Reading a nanobody's interface with a DUF4926 protein

The surface this nanobody covers is a patch of strands and neighboring loops, mixing hydrophobic and charged side chains, on a DUF4926 domain-containing protein from an unclassified Chamaesiphon. All structures and outcomes here are model predictions, not experimental results.

Target sequence: MKNPELFDVIELLIDLPAHSLCAGDRGAICEEYGNSQYEVEFTNSDGESIALVALSIDSFVIVWRSASKTWVPIAEKIQAILSALPEDNLSKVFEFARSVHNERISA

Starting nanobody: QVQLVESGGGLVQAGGSLRLSCAASGFTFRILLVWWYRQAPGKEREWVAAILGASGKTWYADSVKGRFTISRDNAKNTVYLQMNSLKPEDTAVYYCNVLAFDGSTDGEDYWGQGTQVTVSA

This is the structural model for those sequences.
Amino acid sequence: MKNPELFDVIELLIDLPAHSLCAGDRGAICEEYGNSQYEVEFTNSDGESIALVALSIDSFVIVWRSASKTWVPIAEKIQAILSALPEDNLSKVFEFARSVHNERISA
Amino acid sequence: QVQLVESGGGLVQAGGSLRLSCAASGFTFRILLVWWYRQAPGKEREWVAAILGASGKTWYADSVKGRFTISRDNAKNTVYLQMNSLKPEDTAVYYCNVLAFDGSTDGEDYWGQGTQVTVSA
Repeated sequence: MKNPELFDVIELLIDLPAHSLCAGDRGAICEEYGNSQYEVEFTNSDGESIALVALSIDSFVIVWRSASKTWVPIAEKIQAILSALPEDNLSKVFEFARSVHNERISA
Repeated sequence: QVQLVESGGGLVQAGGSLRLSCAASGFTFRILLVWWYRQAPGKEREWVAAILGASGKTWYADSVKGRFTISRDNAKNTVYLQMNSLKPEDTAVYYCNVLAFDGSTDGEDYWGQGTQVTVSA
């Protein structure tokens, strides 16, 4: 996956209870600090800012690329998540993916 | 359906000022980010300024820093670009681009049709 850039939209992979944020919450990259650290602004459902948080690259996945104005395909998002998982977690993902694949074929 | 309408373009002499507006209609959406882009004839579209929808944090291309100011009026659902000390190199069609949620789980980005800015020597 390409490195995050200014104005990309990200989705959290972790909870951040100190900021009342959960995995799945989305924000926009508003600064790049280097060393794989990024400042992200999170907004509520009304578009109001609720947090500005410095995050490491491994705590989020990019969902929208500002440079191309395109949504990131789901397979690419999944690959980014998998690249950071330990072997035990990868085995769980493989078992689930096999189950989903079997449902499509049996249809 | 969301629509964006740019206005405020025109002909101005170098050193002059213009204020562009980008008005959003279809008012059930939440604006996440707003950009101004510009495109001169025969050139690629380039980013000029950006503002976060809520916090009002702003960014500018180096070529316009200190001369252009992006701002937002949430009550009017409108974003502005104040362009001061205009140069002939600023001549372009100016576009607003908005990333917003329309009530779905994913947001959408929207483009206006553009407004012409012409700066004469």

Numbering runs sequentially along each chain, without an antibody scheme. Each step mutates the nanobody and is compared with the working design, the best so far.

1. Leucine goes in place of CDR3's Gly107, whose backbone hydrogen-bonds to target Trp71. Is the nanobody predicted to be stickier? Yes, and this becomes the working design. Leucine packs against target Val9 and Trp71, probably covering hydrophobic surface that glycine cannot reach.

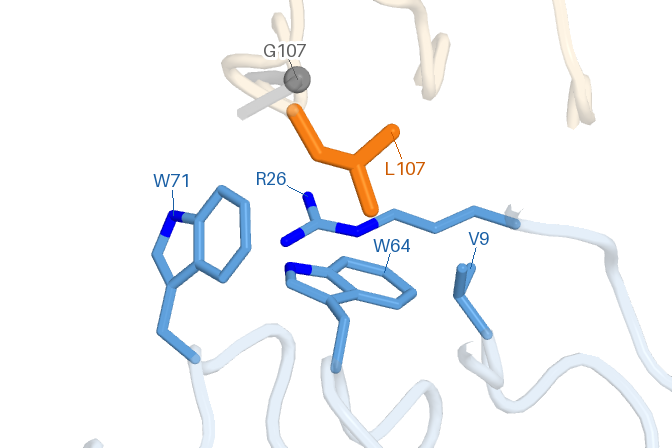
Leucine (orange) in place of Gly107 (gray), with target Val9, Arg26, Trp64 and Trp71 (blue). Dashes in these pictures mark polar contacts in a single prediction; a bond that most other predictions lack is treated as absent in the text.

2. Arginine goes in place of CDR1's Leu33, threonine of CDR2's Leu52 and glutamine of CDR3's Asn97, which respectively contact target Phe7 and Ala28, Glu41, and Lys69. Does predicted binding survive intact? No, it weakens greatly, and no reliable complex emerges. A charge beside target Phe7 is one possible cause.

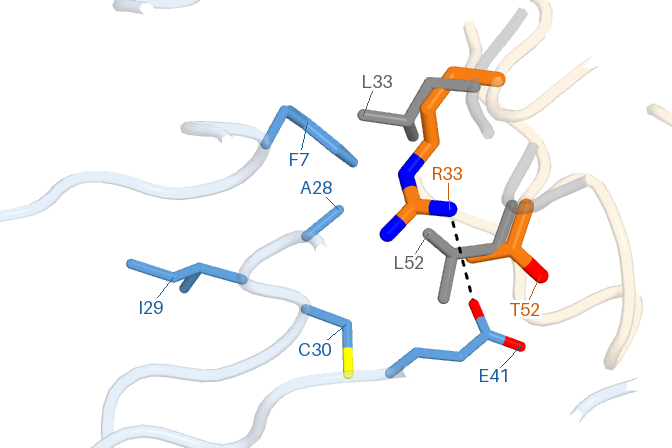
Arginine at 33 and threonine at 52, with target Phe7, Ala28 and Glu41.

3. CDR3 takes glutamate in place of Phe101, tryptophan of Thr105 and serine of Asp106. The first two touch target Arg26; the third has no steady partner. Is the predicted effect beneficial, detrimental or neutral? About neutral, so the working design stands. Glu101 forms a salt bridge with target Arg26 and Trp105 keeps the backbone hydrogen bond, but nanobody Arg30 leaves target Ser45, perhaps offsetting any gain.

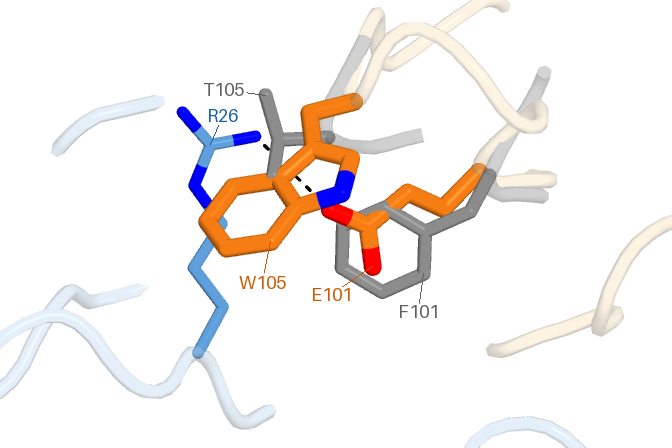
Tryptophan at 105 and glutamate at 101, with target Arg26.

4. Proline goes in place of Leu33 (against target Phe7 and Ala28), isoleucine of Leu52 (target Glu41), tyrosine of Asp106 (no steady partner) and asparagine of CDR3's Asp109 (target Trp64). Would you expect a gain or a loss? Seemingly a loss. Ile52 shifts toward target Phe7, but Pro33 only grazes it, and nanobody Ser55 loses a hydrogen bond to target Glu41. Those losses may outweigh the new packing.

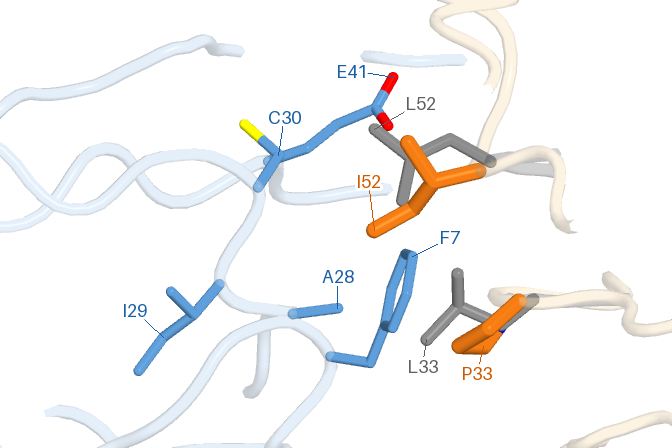
Isoleucine at 52 and proline at 33, with target Phe7, Ala28, Cys30 and Glu41.

5. Threonine goes in place of CDR1's Leu32 (against target Val9), isoleucine of CDR2's Trp59 (target Leu6, Phe7 and Cys30) and valine of Asp109 (target Trp64). Any predicted binding benefit? None; the set is a large liability and cannot be docked convincingly. Isoleucine may be too small to replace tryptophan's broad ring.

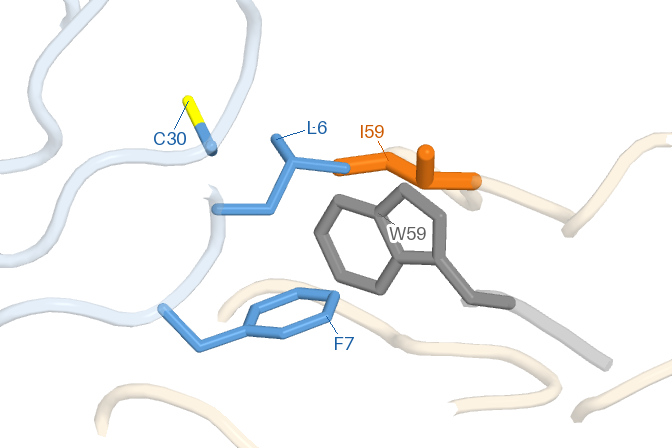
Isoleucine at 59, with target Leu6, Phe7 and Cys30.

6. Asparagine goes in place of Leu33 (against target Phe7 and Ala28), proline of CDR2's Ala54 (target Ser49), threonine of Ser55 (hydrogen-bonded to target Glu41) and lysine of Phe101 (target Arg26). Does this variant retain less predicted affinity? Yes, far less, with no dependable placement. Asparagine may suit the hydrophobic patch poorly, and lysine could repel target Arg26.

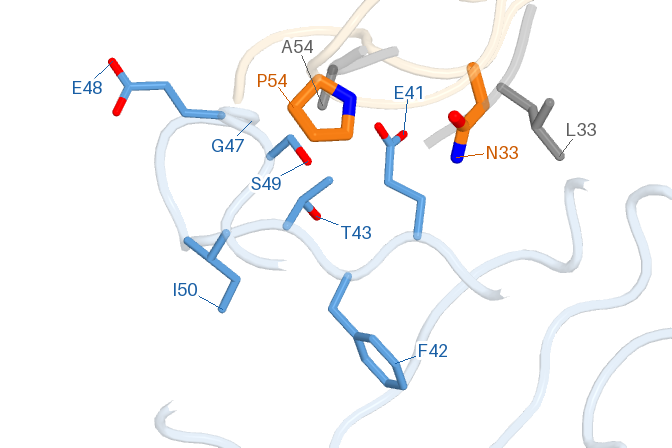
Asparagine at 33 and proline at 54, overlaid on the earlier pose, with target Glu41, Thr43 and Ser49.

7. Glycine goes in place of CDR2's Ala50, isoleucine of Trp59, leucine of Asn97 and alanine of Leu107. The first two touch target Phe7, the third Lys69, and the fourth Val9 and Trp71. Is the modelled nanobody stickier? No, much less sticky, and its position is uncertain. Three side chains shrink and another loses its hydrogen-bonding group, probably stripping several supports at once.

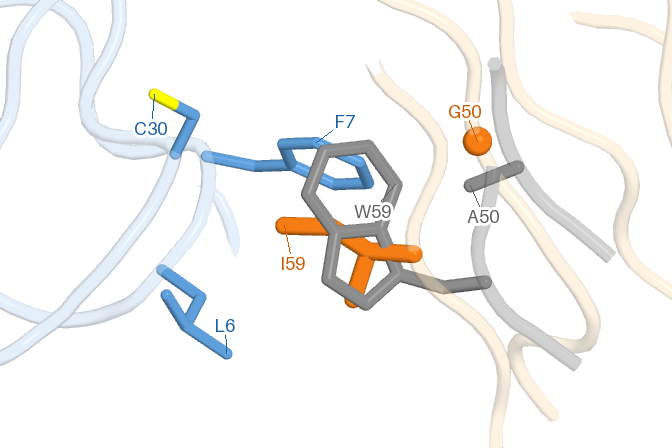
Isoleucine at 59 and glycine at 50, with target Leu6, Phe7 and Cys30.

8. Isoleucine goes in place of both CDR1's Arg30 (against target Asn44, Ser45 and Gly47) and Leu33 (target Phe7 and Ala28), and glutamate in place of Phe101 (target Arg26). Does computed binding survive intact? Yes, it improves, and all three carry forward. Ile30 rests on target Ser45 and Gly47, Ile33 keeps Phe7, and Glu101 has no steady partner. These contacts do not explain the gain.

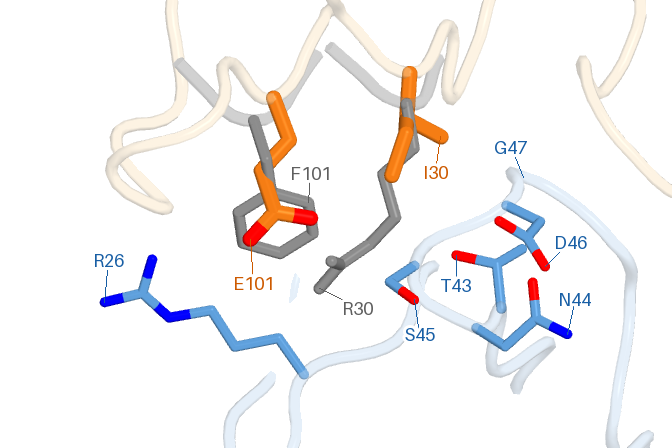
Isoleucine at 30 and glutamate at 101, with target Arg26, Asn44, Ser45 and Gly47.

9. Proline goes in place of Leu32 (grazing target Thr43), alanine of Ser55 (bonded to target Glu41), glutamine of Asn97 (bonded to target Lys69) and serine of Asp109 (against target Trp64 and Lys69). Is the prediction beneficial, detrimental or neutral? Strongly detrimental, with no trustworthy complex. Proline may distort CDR1 while the other mutations disturb polar contacts.

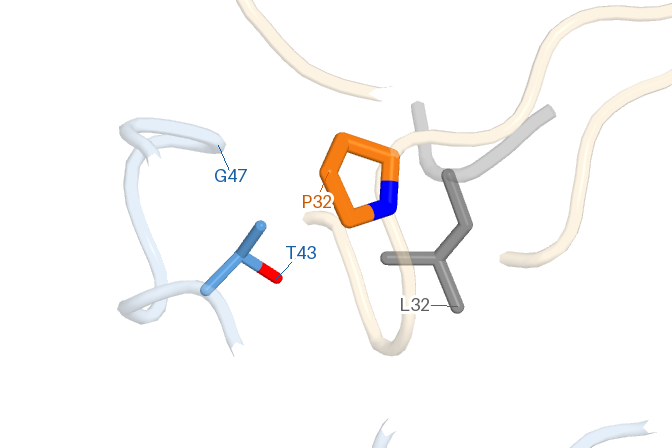
Proline at 32, with target Thr43 and Gly47.

10. Serine goes in place of Ala54 (against target Glu48 and Ser49), glutamate of Trp59 (target Leu6, Phe7 and Cys30), arginine of Asn97 (target Lys69) and glutamate of Asp106 (grazing target Trp71). Do you predict a gain or a loss? Seemingly a large loss. The nanobody shifts, and Ser54 hydrogen-bonds to target Glu41 and Thr43. However, Glu59 keeps only target Phe7, while nanobody Trp35 and Tyr37 lose their holds on target Phe7 and Lys69, probably a poor trade.

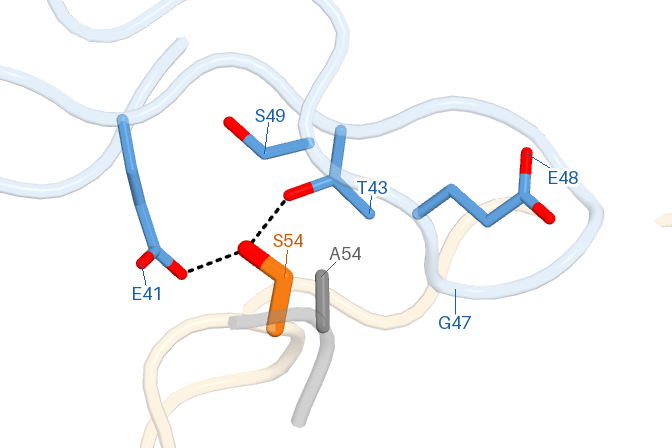
Serine at 54, with target Glu41, Thr43 and Ser49.

11. Tyrosine goes in place of Leu32 (grazing target Thr43), isoleucine of Ser55 (bonded to target Glu41), glutamate of Asp106 (grazing target Trp71) and glycine of Asp109 (against target Trp64 and Lys69). Any modelled benefit? None; it is a liability. Tyr32 reaches target Val9 and Arg26, but Ile55 cannot make serine's side-chain bond, Gly109 loses contact, and Leu107 loses its backbone bond to target Trp71. Added packing apparently fails to compensate.

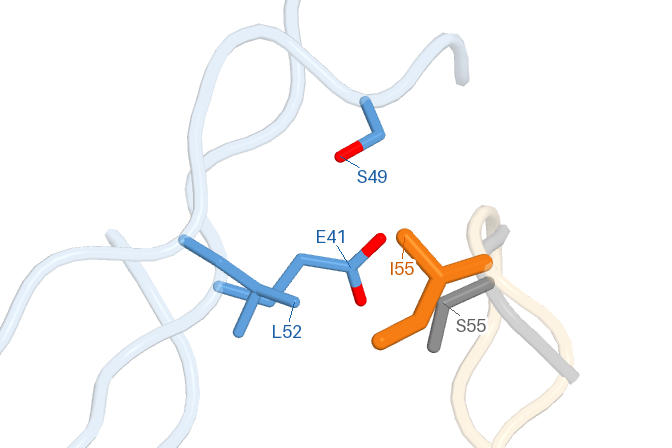
Isoleucine at 55, with target Glu41, Ser49 and Leu52.

12. Glutamate goes in place of Ile33 (against target Phe7), threonine of CDR1's Trp35 (target Phe7 and Trp64) and phenylalanine of CDR2's Lys57 (bonded to target Cys30 and Glu31). Is less affinity expected? Yes, far less, and the model finds no convincing arrangement. Losing both hydrophobic cover and a salt bridge is a plausible reason.

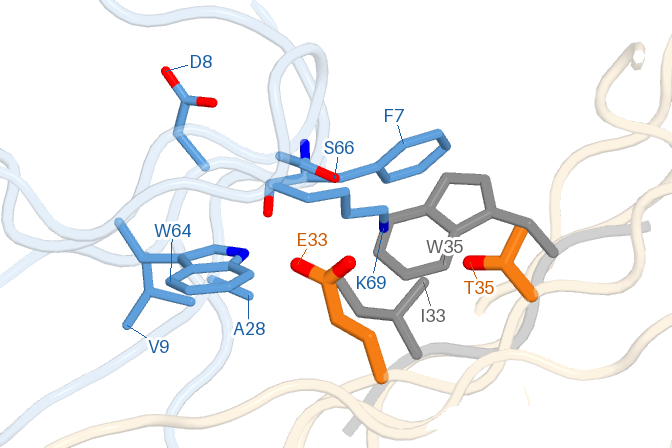
Glutamate at 33 and threonine at 35, with target Phe7, Val9 and Trp64.

13. Asparagine goes in place of Ile30 (against target Ser45 and Gly47), methionine of Ala50 (target Phe7), tryptophan of Thr105 (target Arg26) and glutamine of Asp109 (target Trp64 and Lys69). Is the result predicted to be stickier? No, far less sticky, with no reliable docking. Step 3's variant tolerated Trp105, so suspicion falls elsewhere, perhaps on methionine crowding target Phe7.

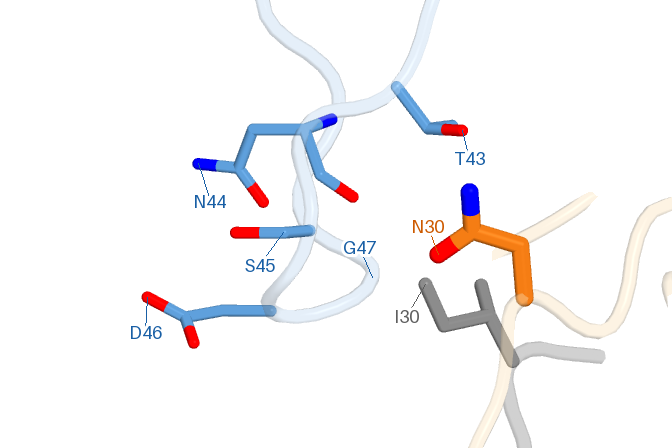
Asparagine at 30, overlaid on the earlier pose, with target Asn44, Ser45 and Gly47.

14. Valine goes in place of CDR3's Leu99, which rests on target Trp64. Does predicted binding survive intact? No, it weakens. Valine still touches that ring, and CDR1's contacts rearrange. The shorter side chain probably fits less snugly.

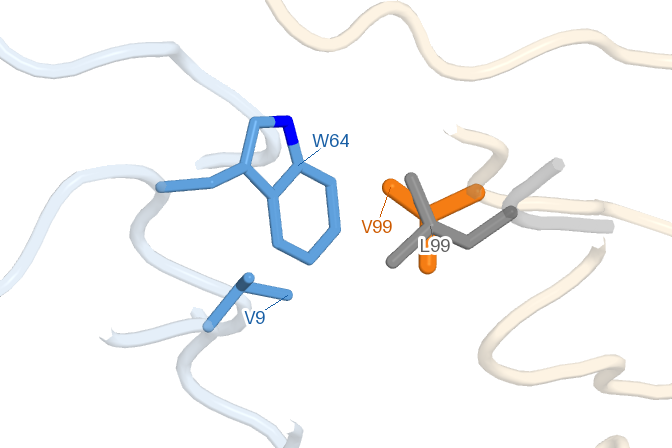
Valine at 99, with target Val9 and Trp64.

15. Serine goes in place of both CDR1's Phe29 and CDR3's Ala100 (no steady partners), arginine of Lys57 (bonded to target Cys30 and Glu31) and glycine of Thr105 (backbone-bonded to target Arg26). Is the computed effect beneficial, detrimental or neutral? Beneficial, and all four are kept. Gly105 preserves the backbone bond, and Arg57 forms salt bridges with both target Glu31 and Glu39. Its broader charged group may help, though it is not tested alone.

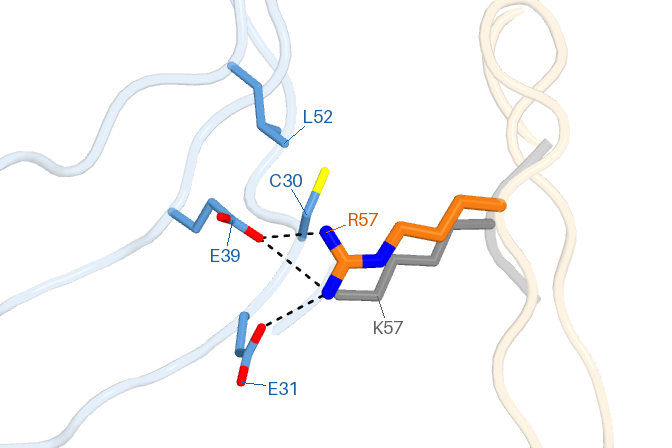
Arginine at 57, with target Cys30, Glu31 and Glu39.

16. Tyrosine goes in place of CDR2's Gly53, while CDR3 takes proline in place of Gly103, arginine of Asp106 and aspartate of Glu108. Only Asp106 touches the target, grazing Trp71. Would you predict a gain or a loss? Seemingly a gain, giving a new working design. Contacts at these positions are unchanged and offer no explanation; replacing two glycines might stiffen the loops.

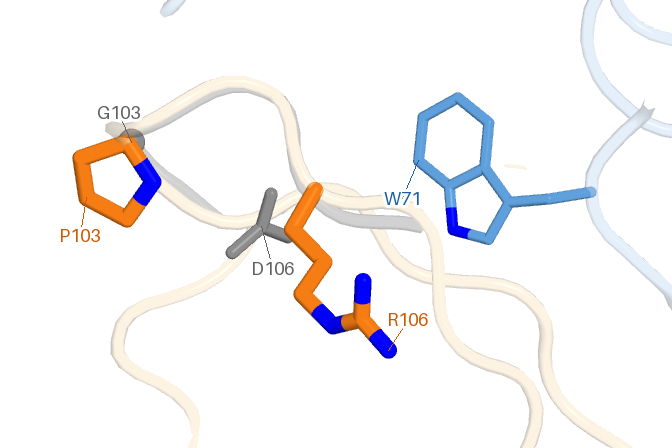
Arginine at 106 and proline at 103, with target Trp71.

17. Methionine goes in place of Ile30 (against target Gly47), phenylalanine of Ile33 (target Phe7), tryptophan of Ala54 (target Glu48 and Ser49) and glycine of Leu99 (target Trp64). Any predicted benefit? None; it is a large liability. The first three still touch the target, but Gly99 and nanobody Asp109 both lose target Trp64. Uncovering that ring is a likely cost, consistent with step 14.

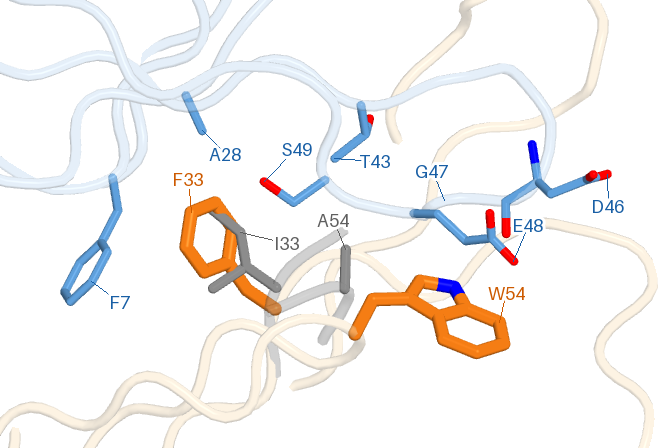
Tryptophan at 54 and phenylalanine at 33, with target Phe7, Ala28, Gly47 and Glu48.

18. Leucine goes in place of Ile33 (against target Phe7), proline of Leu52 (target Phe7 and Glu41), lysine of Arg106 (grazing target Trp71) and phenylalanine of Leu107 (target Val9, Trp64 and Trp71). Does this variant retain less predicted affinity? Yes, far less. Phe107 additionally reaches target Arg26 and Val63, but Pro52 leaves Phe7 and scarcely meets Glu41. Proline may disrupt CDR2, or phenylalanine may crowd its site.

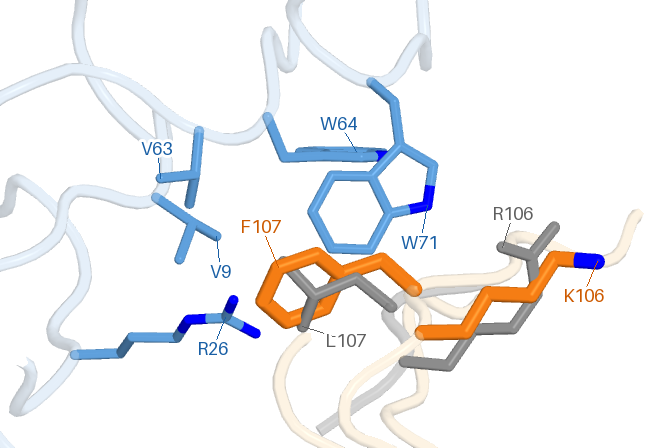
Phenylalanine at 107 and lysine at 106, with target Val9, Arg26, Trp64 and Trp71.

The best design combines steps 1, 8, 15 and 16. It is predicted to bind far better than the start, with a confidently modelled interface.

Final nanobody: QVQLVESGGGLVQAGGSLRLSCAASGFTSIILIVWWYRQAPGKEREWVAAILYASGRTWYADSVKGRFTISRDNAKNTVYLQMNSLKPEDTAVYYCNVLSEDPSGRLDDYWGQGTQVTVSA

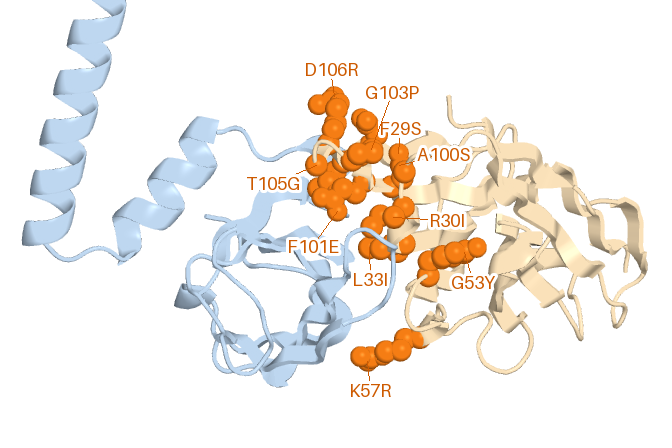
The final complex, with the target pale blue, the nanobody pale orange and the changed side chains as orange spheres.

The predictions favor hydrophobic cover over two target patches. Around target Phe7, the nanobody uses Ile33, Trp35, a small Ala50, Leu52 and the broad Trp59. Across target Val9, Trp64 and Trp71, it uses leucines at 99 and 107, the only positions tested singly.

Around these patches, the predictions favor matched polar partners: nanobody Arg57 for target Glu31 and Glu39, Ser55 for Glu41, Tyr37 and Asn97 for Lys69, and Glu101 and the backbone at 105 for Arg26. Nanobody Asp109 rests against target Trp64 and Lys69.

They argue against shrinking either of those leucines and, less certainly because the mutations come in groups, against polar residues at 33, prolines at CDR1 and CDR2 contact positions, and replacing Ser55, Trp59, Asn97 or Asp109. Extra contacts alone do not assure a better prediction when these supports are lost.